Nanobody recognition of a helical site on a Poseidonibacter restriction endonuclease

An aspartate, set on a helix between a lysine and a patch of isoleucine and alanine, was the most distinctive residue of this site on the target, a restriction endonuclease from Poseidonibacter.

Target sequence, possibly a single domain: MKLGQKLAILTIAASVSLFANGITNVTSLVDQINKTSDIKAKQVLMKKLDIEIASIDQKDLAKAKEIIDTNLKK

Starting nanobody: QVQLVESGGGLVQAGGSLRLSCTASGRTPSIYMMAWFRQAPGKEREFLATVYWNDDDPYYMDSVKGRFTISRDKGKNTVYLQMDSLKPEDTAVYYCTARVGGGWWKVYWGQGTQVTVSS

Predicted starting complex, target first:
Amino acid sequence: MKLGQKLAILTIAASVSLFANGITNVTSLVDQINKTSDIKAKQVLMKKLDIEIASIDQKDLAKAKEIIDTNLKK
Amino acid sequence: QVQLVESGGGLVQAGGSLRLSCTASGRTPSIYMMAWFRQAPGKEREFLATVYWNDDDPYYMDSVKGRFTISRDKGKNTVYLQMDSLKPEDTAVYYCTARVGGGWWKVYWGQGTQVTVSS
């Protein structure tokens, strides 16, 4: 019981990242773009990434660029 | 550096139409995309539509798809938002944004234009 609750807590923590700030959203979108081979679907995700960058706090913009430059495949 | 000026806002009856314009001026580096957002009182800023500058490839949120049309005129450095079948819930300040290319991703925001839709 208590071990199962600890595993559930870890799962909830991973799920909470889906509601997090702009940096987490950028990371998630980059991962999704990397897994998408369909050109049209990739363009939709790229537009979502562009929108995230447009609304991100100015203080986080450099980190967002670093994540994109480091992790976004070609 | 880049100044964005929105115009075309105002008071309109429900069911009516407005056309918003946003012109980029100043030392304008290569525009990558332009977009429209809105913010109603007490609500978070909401993305509406975007267009890639060179490809004229628009994208819309489902909430405005079919009612709003984004377009651009590269010769005038202007993006438009045609808003049809307006509803009172469309009442908000509408913002234009521009993202420019180069070695640093920079997003510019306009000052906003008020749209008020009366019942």

At the start, the binder's Met33, Tyr52 and Arg99 surrounded that aspartate, Asp50. Binder Tyr52, Asp57 and Tyr59 met target Lys47, while binder Phe47, Val107 and Trp105 rested on target Ile51, Ala54 and Lys65, respectively. All structures and outcomes were computed, and none was measured by experiment. Every replacement was made in the parent, the best binder up to that point.

1. Pro58→Ile, in CDR2, weakened predicted binding. The proline had only grazed target Lys47, yet the variant could not be placed reliably on the target. So faint a contact did not explain the loss.

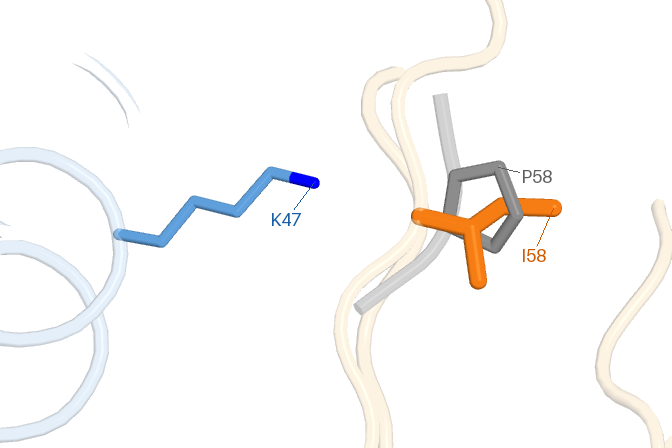
Pro58→Ile laid onto the parent's pose near target Lys47, with the old side chain gray, the new one orange and the target's residues blue. Dashes in these pictures mark polar contacts in a single prediction; some don't hold up in repeat predictions, and the text doesn't count them.

2. Pro58→Glu left predicted affinity about the same and was not kept. The glutamate found no lasting partner, although the binder shifted and its Trp104 gained packing and a hydrogen bond with target Asp50. Proline itself was apparently dispensable.

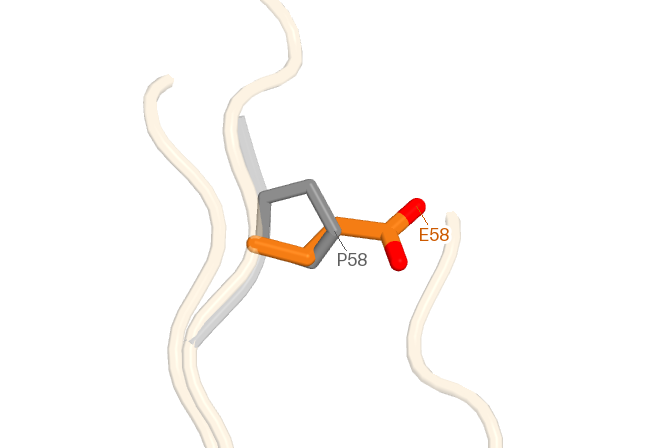
Pro58→Glu, with the parent laid onto the new pose and no target residue close enough to draw.

3. With Met33→Gly, in CDR1, the modelled interface deteriorated. Methionine had lain against target Asp50, and without it no convincing binding mode emerged. Glycine may have left a gap or loosened the loop.

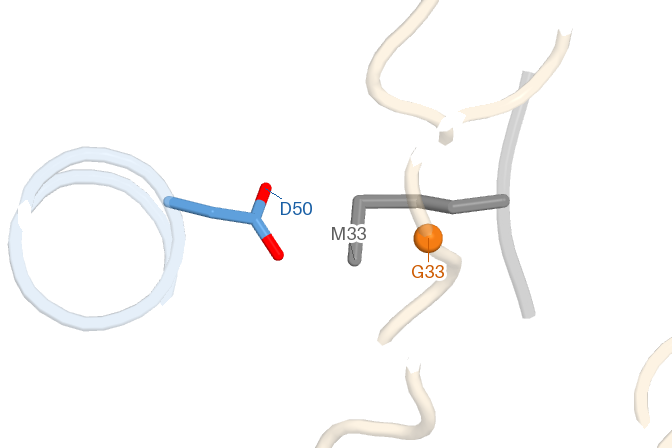
Met33→Gly beside target Asp50.

4. Tyr32→His, Thr50→Tyr and Tyr59→Phe together were predicted to destabilize the complex. In the parent, Tyr32 had brushed target Asp50, Tyr59 had leaned on target Lys47, and Thr50 had lacked a regular partner. The variant's placement was uncertain. Crowding by the new tyrosine was one possibility, but no replacement could be singled out.

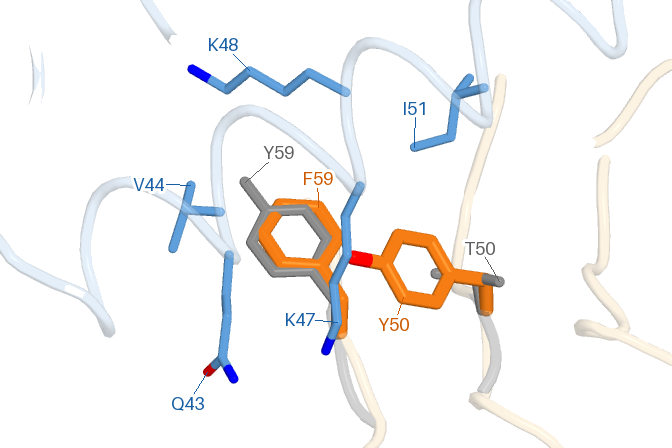
Thr50→Tyr and Tyr59→Phe on the parent's pose, with target Gln43, Val44, Lys47, Lys48 and Ile51.

5. Tyr32→Phe, Tyr59→Gly and Gly103→Ser lowered predicted affinity. The design gave up the ring that had lain against target Lys47 and had no clear pose. That loss may have mattered, though so might the missing hydroxyl near target Asp50 or reduced flexibility in CDR3.

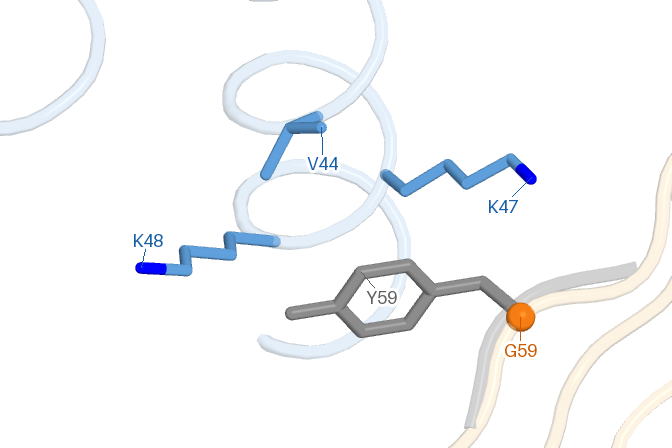
Tyr59→Gly on the parent's pose, with target Val44, Lys47 and Lys48.

6. After Tyr52→Val, Arg99→His and Trp105→Glu, predicted binding was weaker. The side chains that had hydrogen-bonded and ion-paired with target Asp50 were gone, as was the ring on target Lys65, and no dependable complex emerged. Their separate contributions remained unknown.

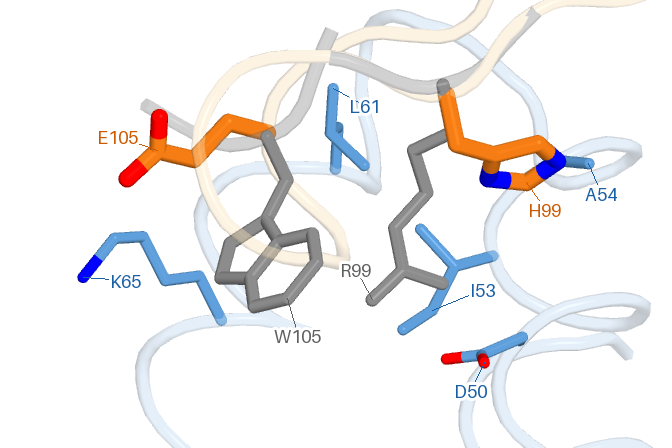
Arg99→His and Trp105→Glu on the parent's pose, with target Asp50, Ile53, Ala54, Leu61 and Lys65.

7. Met33→Asn was predicted to destabilize the complex. As with glycine, the binder's position became uncertain. A short polar side chain probably could not reproduce methionine's reach and packing against target Asp50.

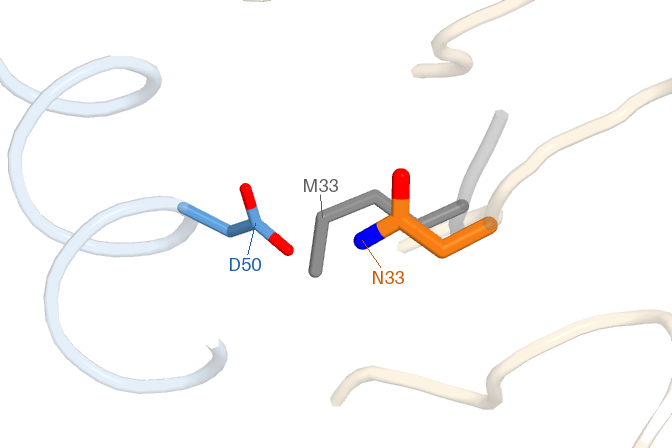
Met33→Asn beside target Asp50.

8. With Pro58→Tyr, Tyr59→His and Arg99→Lys, the modelled interface deteriorated. The parent's Arg99 had held both the carboxylate and the backbone of target Asp50, whereas the variant had no trustworthy pose. Lysine keeps the charge but lacks arginine's broad hydrogen-bonding head, a possible cause that could not be separated from the changes near target Lys47.

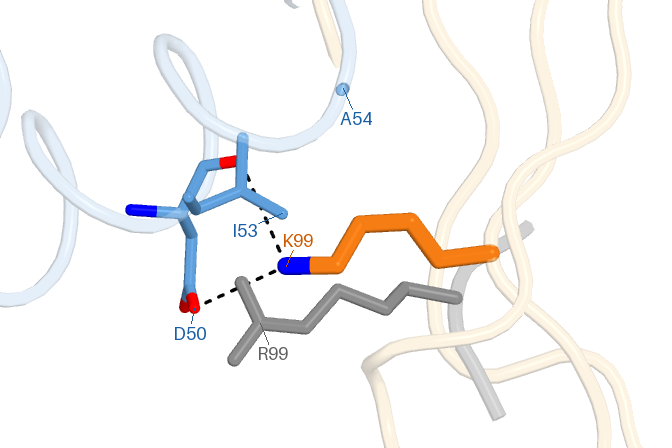
Arg99→Lys with target Asp50, Ile53 and Ala54.

9. Thr50→Ser, in CDR2, gave lower predicted affinity. Removing just a methyl group left the binding mode unresolved, although the threonine had made no consistent contact with the target. The contacts offered no explanation.

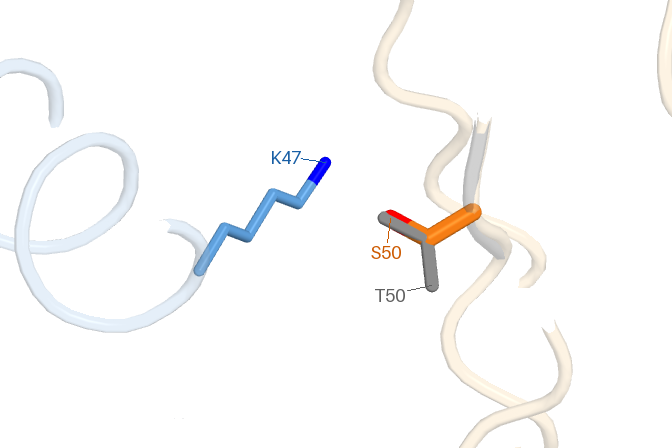
Thr50→Ser on the parent's pose, near target Lys47.

10. Trp104→Arg, in CDR3, strengthened predicted binding, and this design became the parent. Tryptophan had only skimmed target Lys65, and arginine had no regular partner. The binder shifted, however, bringing its Thr50 against target Ile51 and its Arg99 against target Ala54, so the benefit was probably indirect.

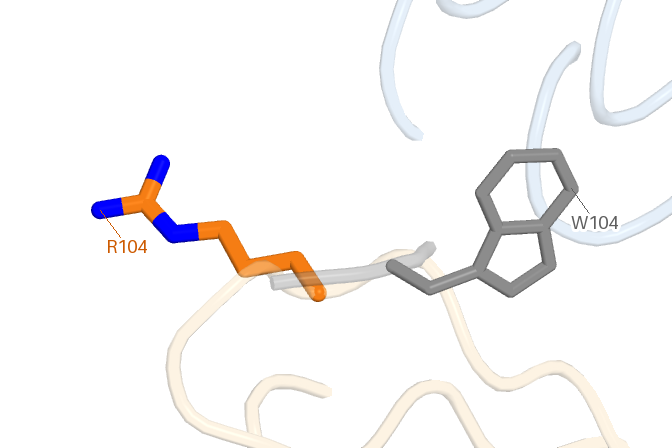
Trp104→Arg, with the earlier binder laid onto the new pose and no target residue close enough to draw.

11. Arg99→Tyr, in CDR3, weakened predicted binding. Tyrosine still touched target Ala54, but lost arginine's packing on target Ile53 and its salt bridge and backbone hydrogen bond to target Asp50. The pose moved, and binder Phe37, Thr50 and Val107 lost their packing along the helix. A neutral ring seemed a poor substitute for a cation beside the aspartate.

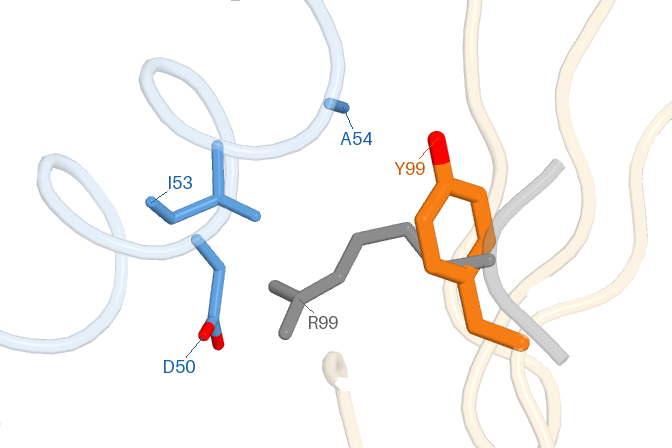
Arg99→Tyr with target Asp50, Ile53 and Ala54.

12. With Tyr52→Trp, in CDR2, the modelled interface improved greatly, and the replacement was carried forward. Tryptophan preserved the packing on target Lys47 and Asp50 and the hydrogen bond to Asp50, while also reaching target Ile51. The indole probably suited this mixed surface by joining a hydrogen-bond donor to a wider nonpolar face. As the pose shifted, binder Phe37 moved from target Ser55 to Ala54, and binder Phe47 gained both. Binder Thr50 left target Ile51, and binder Arg99 lost its hydrogen bond to the target backbone.

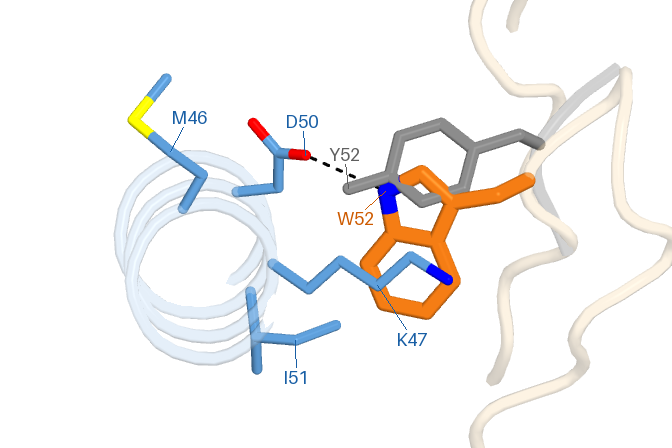
Tyr52→Trp with target Met46, Lys47, Asp50 and Ile51.

13. Trp105→Val, in CDR3, made little difference to predicted affinity, and the parent stayed. Tryptophan had covered target Ile53, Lys65 and Ile68 and hydrogen-bonded to target Asp69. Valine reached only Lys65, suggesting that the other contacts added little net benefit.

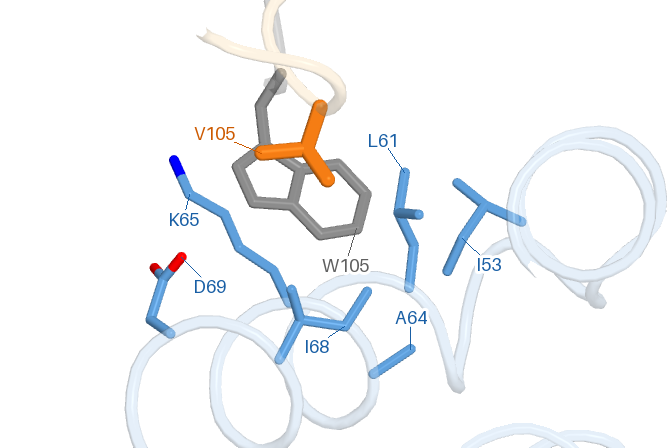
Trp105→Val with target Ile53, Lys65, Ile68, Asp69 and their neighbors.

14. Arg99→Val, Arg104→Ser and Trp105→Asp were predicted to destabilize the complex severely. In the parent, Arg99 had paired with target Asp50, Arg104 had come to rest on target Ile68, and Trp105 had covered the adjoining surface. The variant could not be positioned reliably. Losing positive charge and adding a carboxylate plausibly clashed with the site's aspartates, though no single cause was isolated.

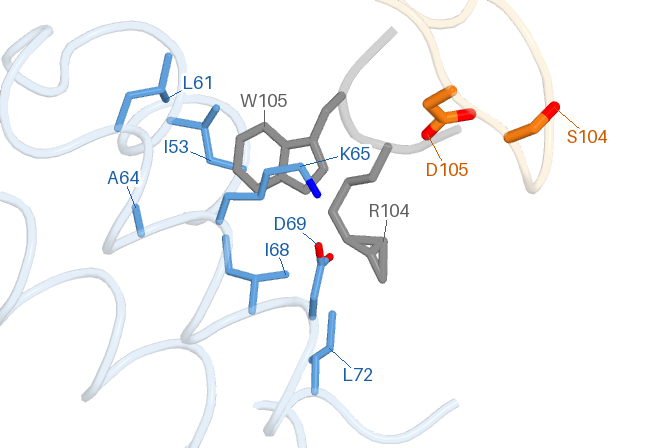
Trp105→Asp and Arg104→Ser on the parent's pose, with target residues including Ile53, Lys65, Ile68 and Asp69.

15. Trp105→Phe left predicted binding essentially unchanged and was not adopted. Phenylalanine held none of tryptophan's contacts steadily. As with valine, the complex appeared to depend little on the indole here.

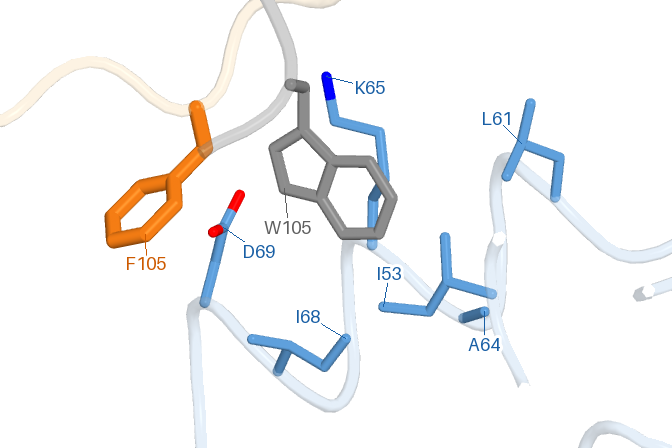
Trp105→Phe with target Ile53, Lys65, Ile68, Asp69 and their neighbors.

16. After Trp52→Glu, predicted affinity was far lower. The ring spanning target Lys47, Asp50 and Ile51 was lost, and no credible pose remained. Although glutamate might have paired with the lysine, it offered little nonpolar surface and probably repelled the aspartate.

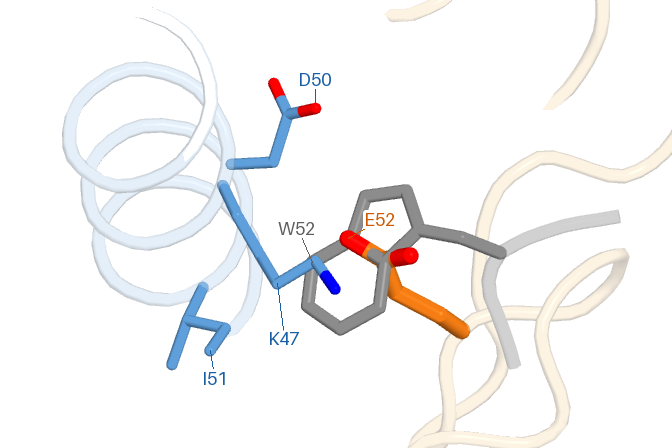
Trp52→Glu with target Lys47, Asp50 and Ile51.

17. Pro29→Ser, Tyr32→His and Trp105→Phe were predicted to stabilize the complex, and all were kept. Binder position 29 made no lasting contact before or after. His32 retained tyrosine's hydrogen bond to target Asp50 without its packing. Phe105 lay on target Ile53 and Lys65 but gave up Ile68 and Asp69, while binder Arg99 regained target Ile53. Since Trp105→Phe alone had been neutral, the gain probably required one or both CDR1 changes.

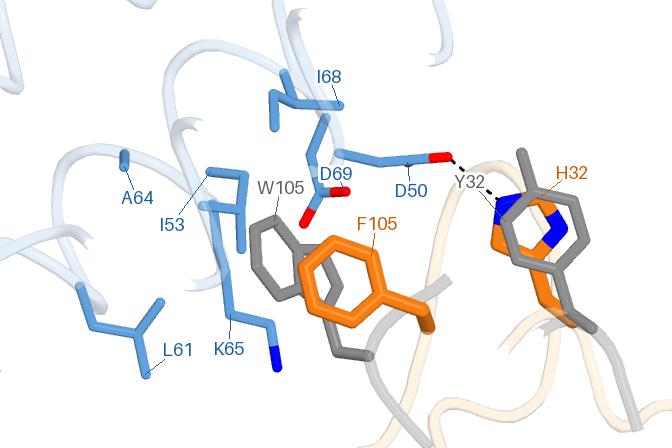
Trp105→Phe and Tyr32→His with target residues including Asp50, Ile53, Lys65 and Ile68.

18. With Met33→Arg, Asp56→Gly and Lys106→Glu, the modelled interface deteriorated. Arg33 kept the packing on target Asp50 and added a salt bridge, and binder Phe105 reached target Ile68. However, binder His32 lost its hydrogen bond, and binder Phe47 and Arg99 came away from target Ile51 and Ile53, respectively. The new ion pair may have disturbed its neighbors, though the other replacements, which had no regular target contacts, could have acted indirectly.

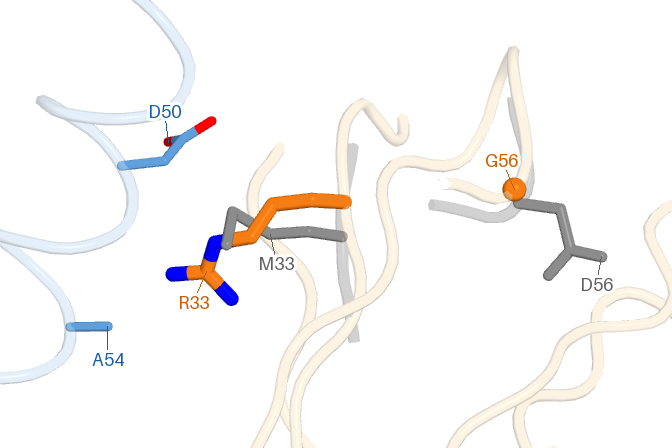
Met33→Arg and Asp56→Gly with target Asp50 and Ala54.

19. Met33→Arg, Gly101→Pro and Val107→Phe made predicted binding much weaker. Of the residues replaced, only Met33 had consistently touched the target, at Asp50, and the variant had no well-defined pose. Proline may have distorted CDR3, but its effect was not isolated.

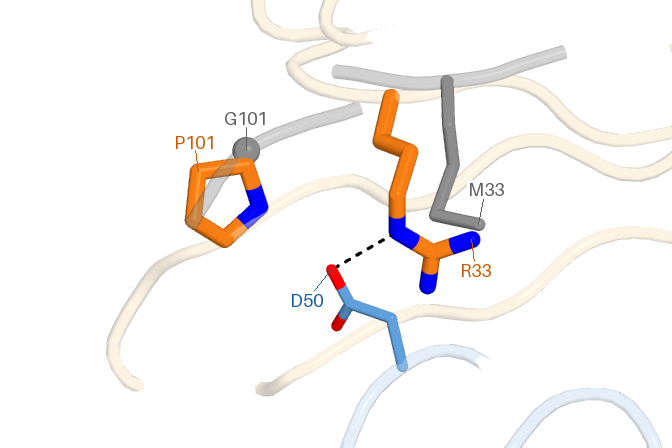
Met33→Arg and Gly101→Pro near target Asp50.

Design 17 was the best overall, carrying Pro29→Ser, Tyr32→His, Tyr52→Trp, Trp104→Arg and Trp105→Phe. Its interface was modelled with confidence, and its predicted binding was far stronger than that of the starting nanobody.

Final sequence: QVQLVESGGGLVQAGGSLRLSCTASGRTSSIHMMAWFRQAPGKEREFLATVWWNDDDPYYMDSVKGRFTISRDKGKNTVYLQMDSLKPEDTAVYYCTARVGGGRFKVYWGQGTQVTVSS

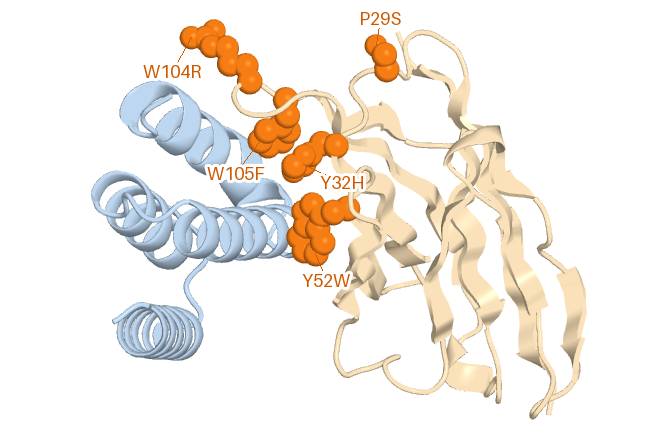
The whole final complex, with the target pale blue, the binder pale orange and the side chains that differ from the start as orange spheres.

The predictions favored a binder that surrounded target Asp50 with complementary groups: a salt bridge and backbone hydrogen bond from Arg99, hydrogen bonds from Trp52 and His32, and packing from Met33. The clearest single gain came from tryptophan at binder position 52, a large aromatic donor that also covered target Lys47 and Ile51. Around this center, binder Asp55 and Asp57 paired with target Lys47, and binder Phe37, Phe47 and Tyr59 laid aromatic rings over the patch formed by target Ile51, Ala54 and Ser55.

Elsewhere in the binder, arginine was favored over tryptophan at position 104, perhaps through its effect on the pose, while position 105 accepted tryptophan, phenylalanine or valine. Binder Glu44 remained near target Asp57, a possible repulsion that went untested. The predictions argued against glycine or asparagine at binder position 33, an acid at 52 and loss of the arginine at 99. They also advised care at binder positions 50 and 58, where serine and isoleucine, respectively, were unfavorable even though the original residues had made little contact.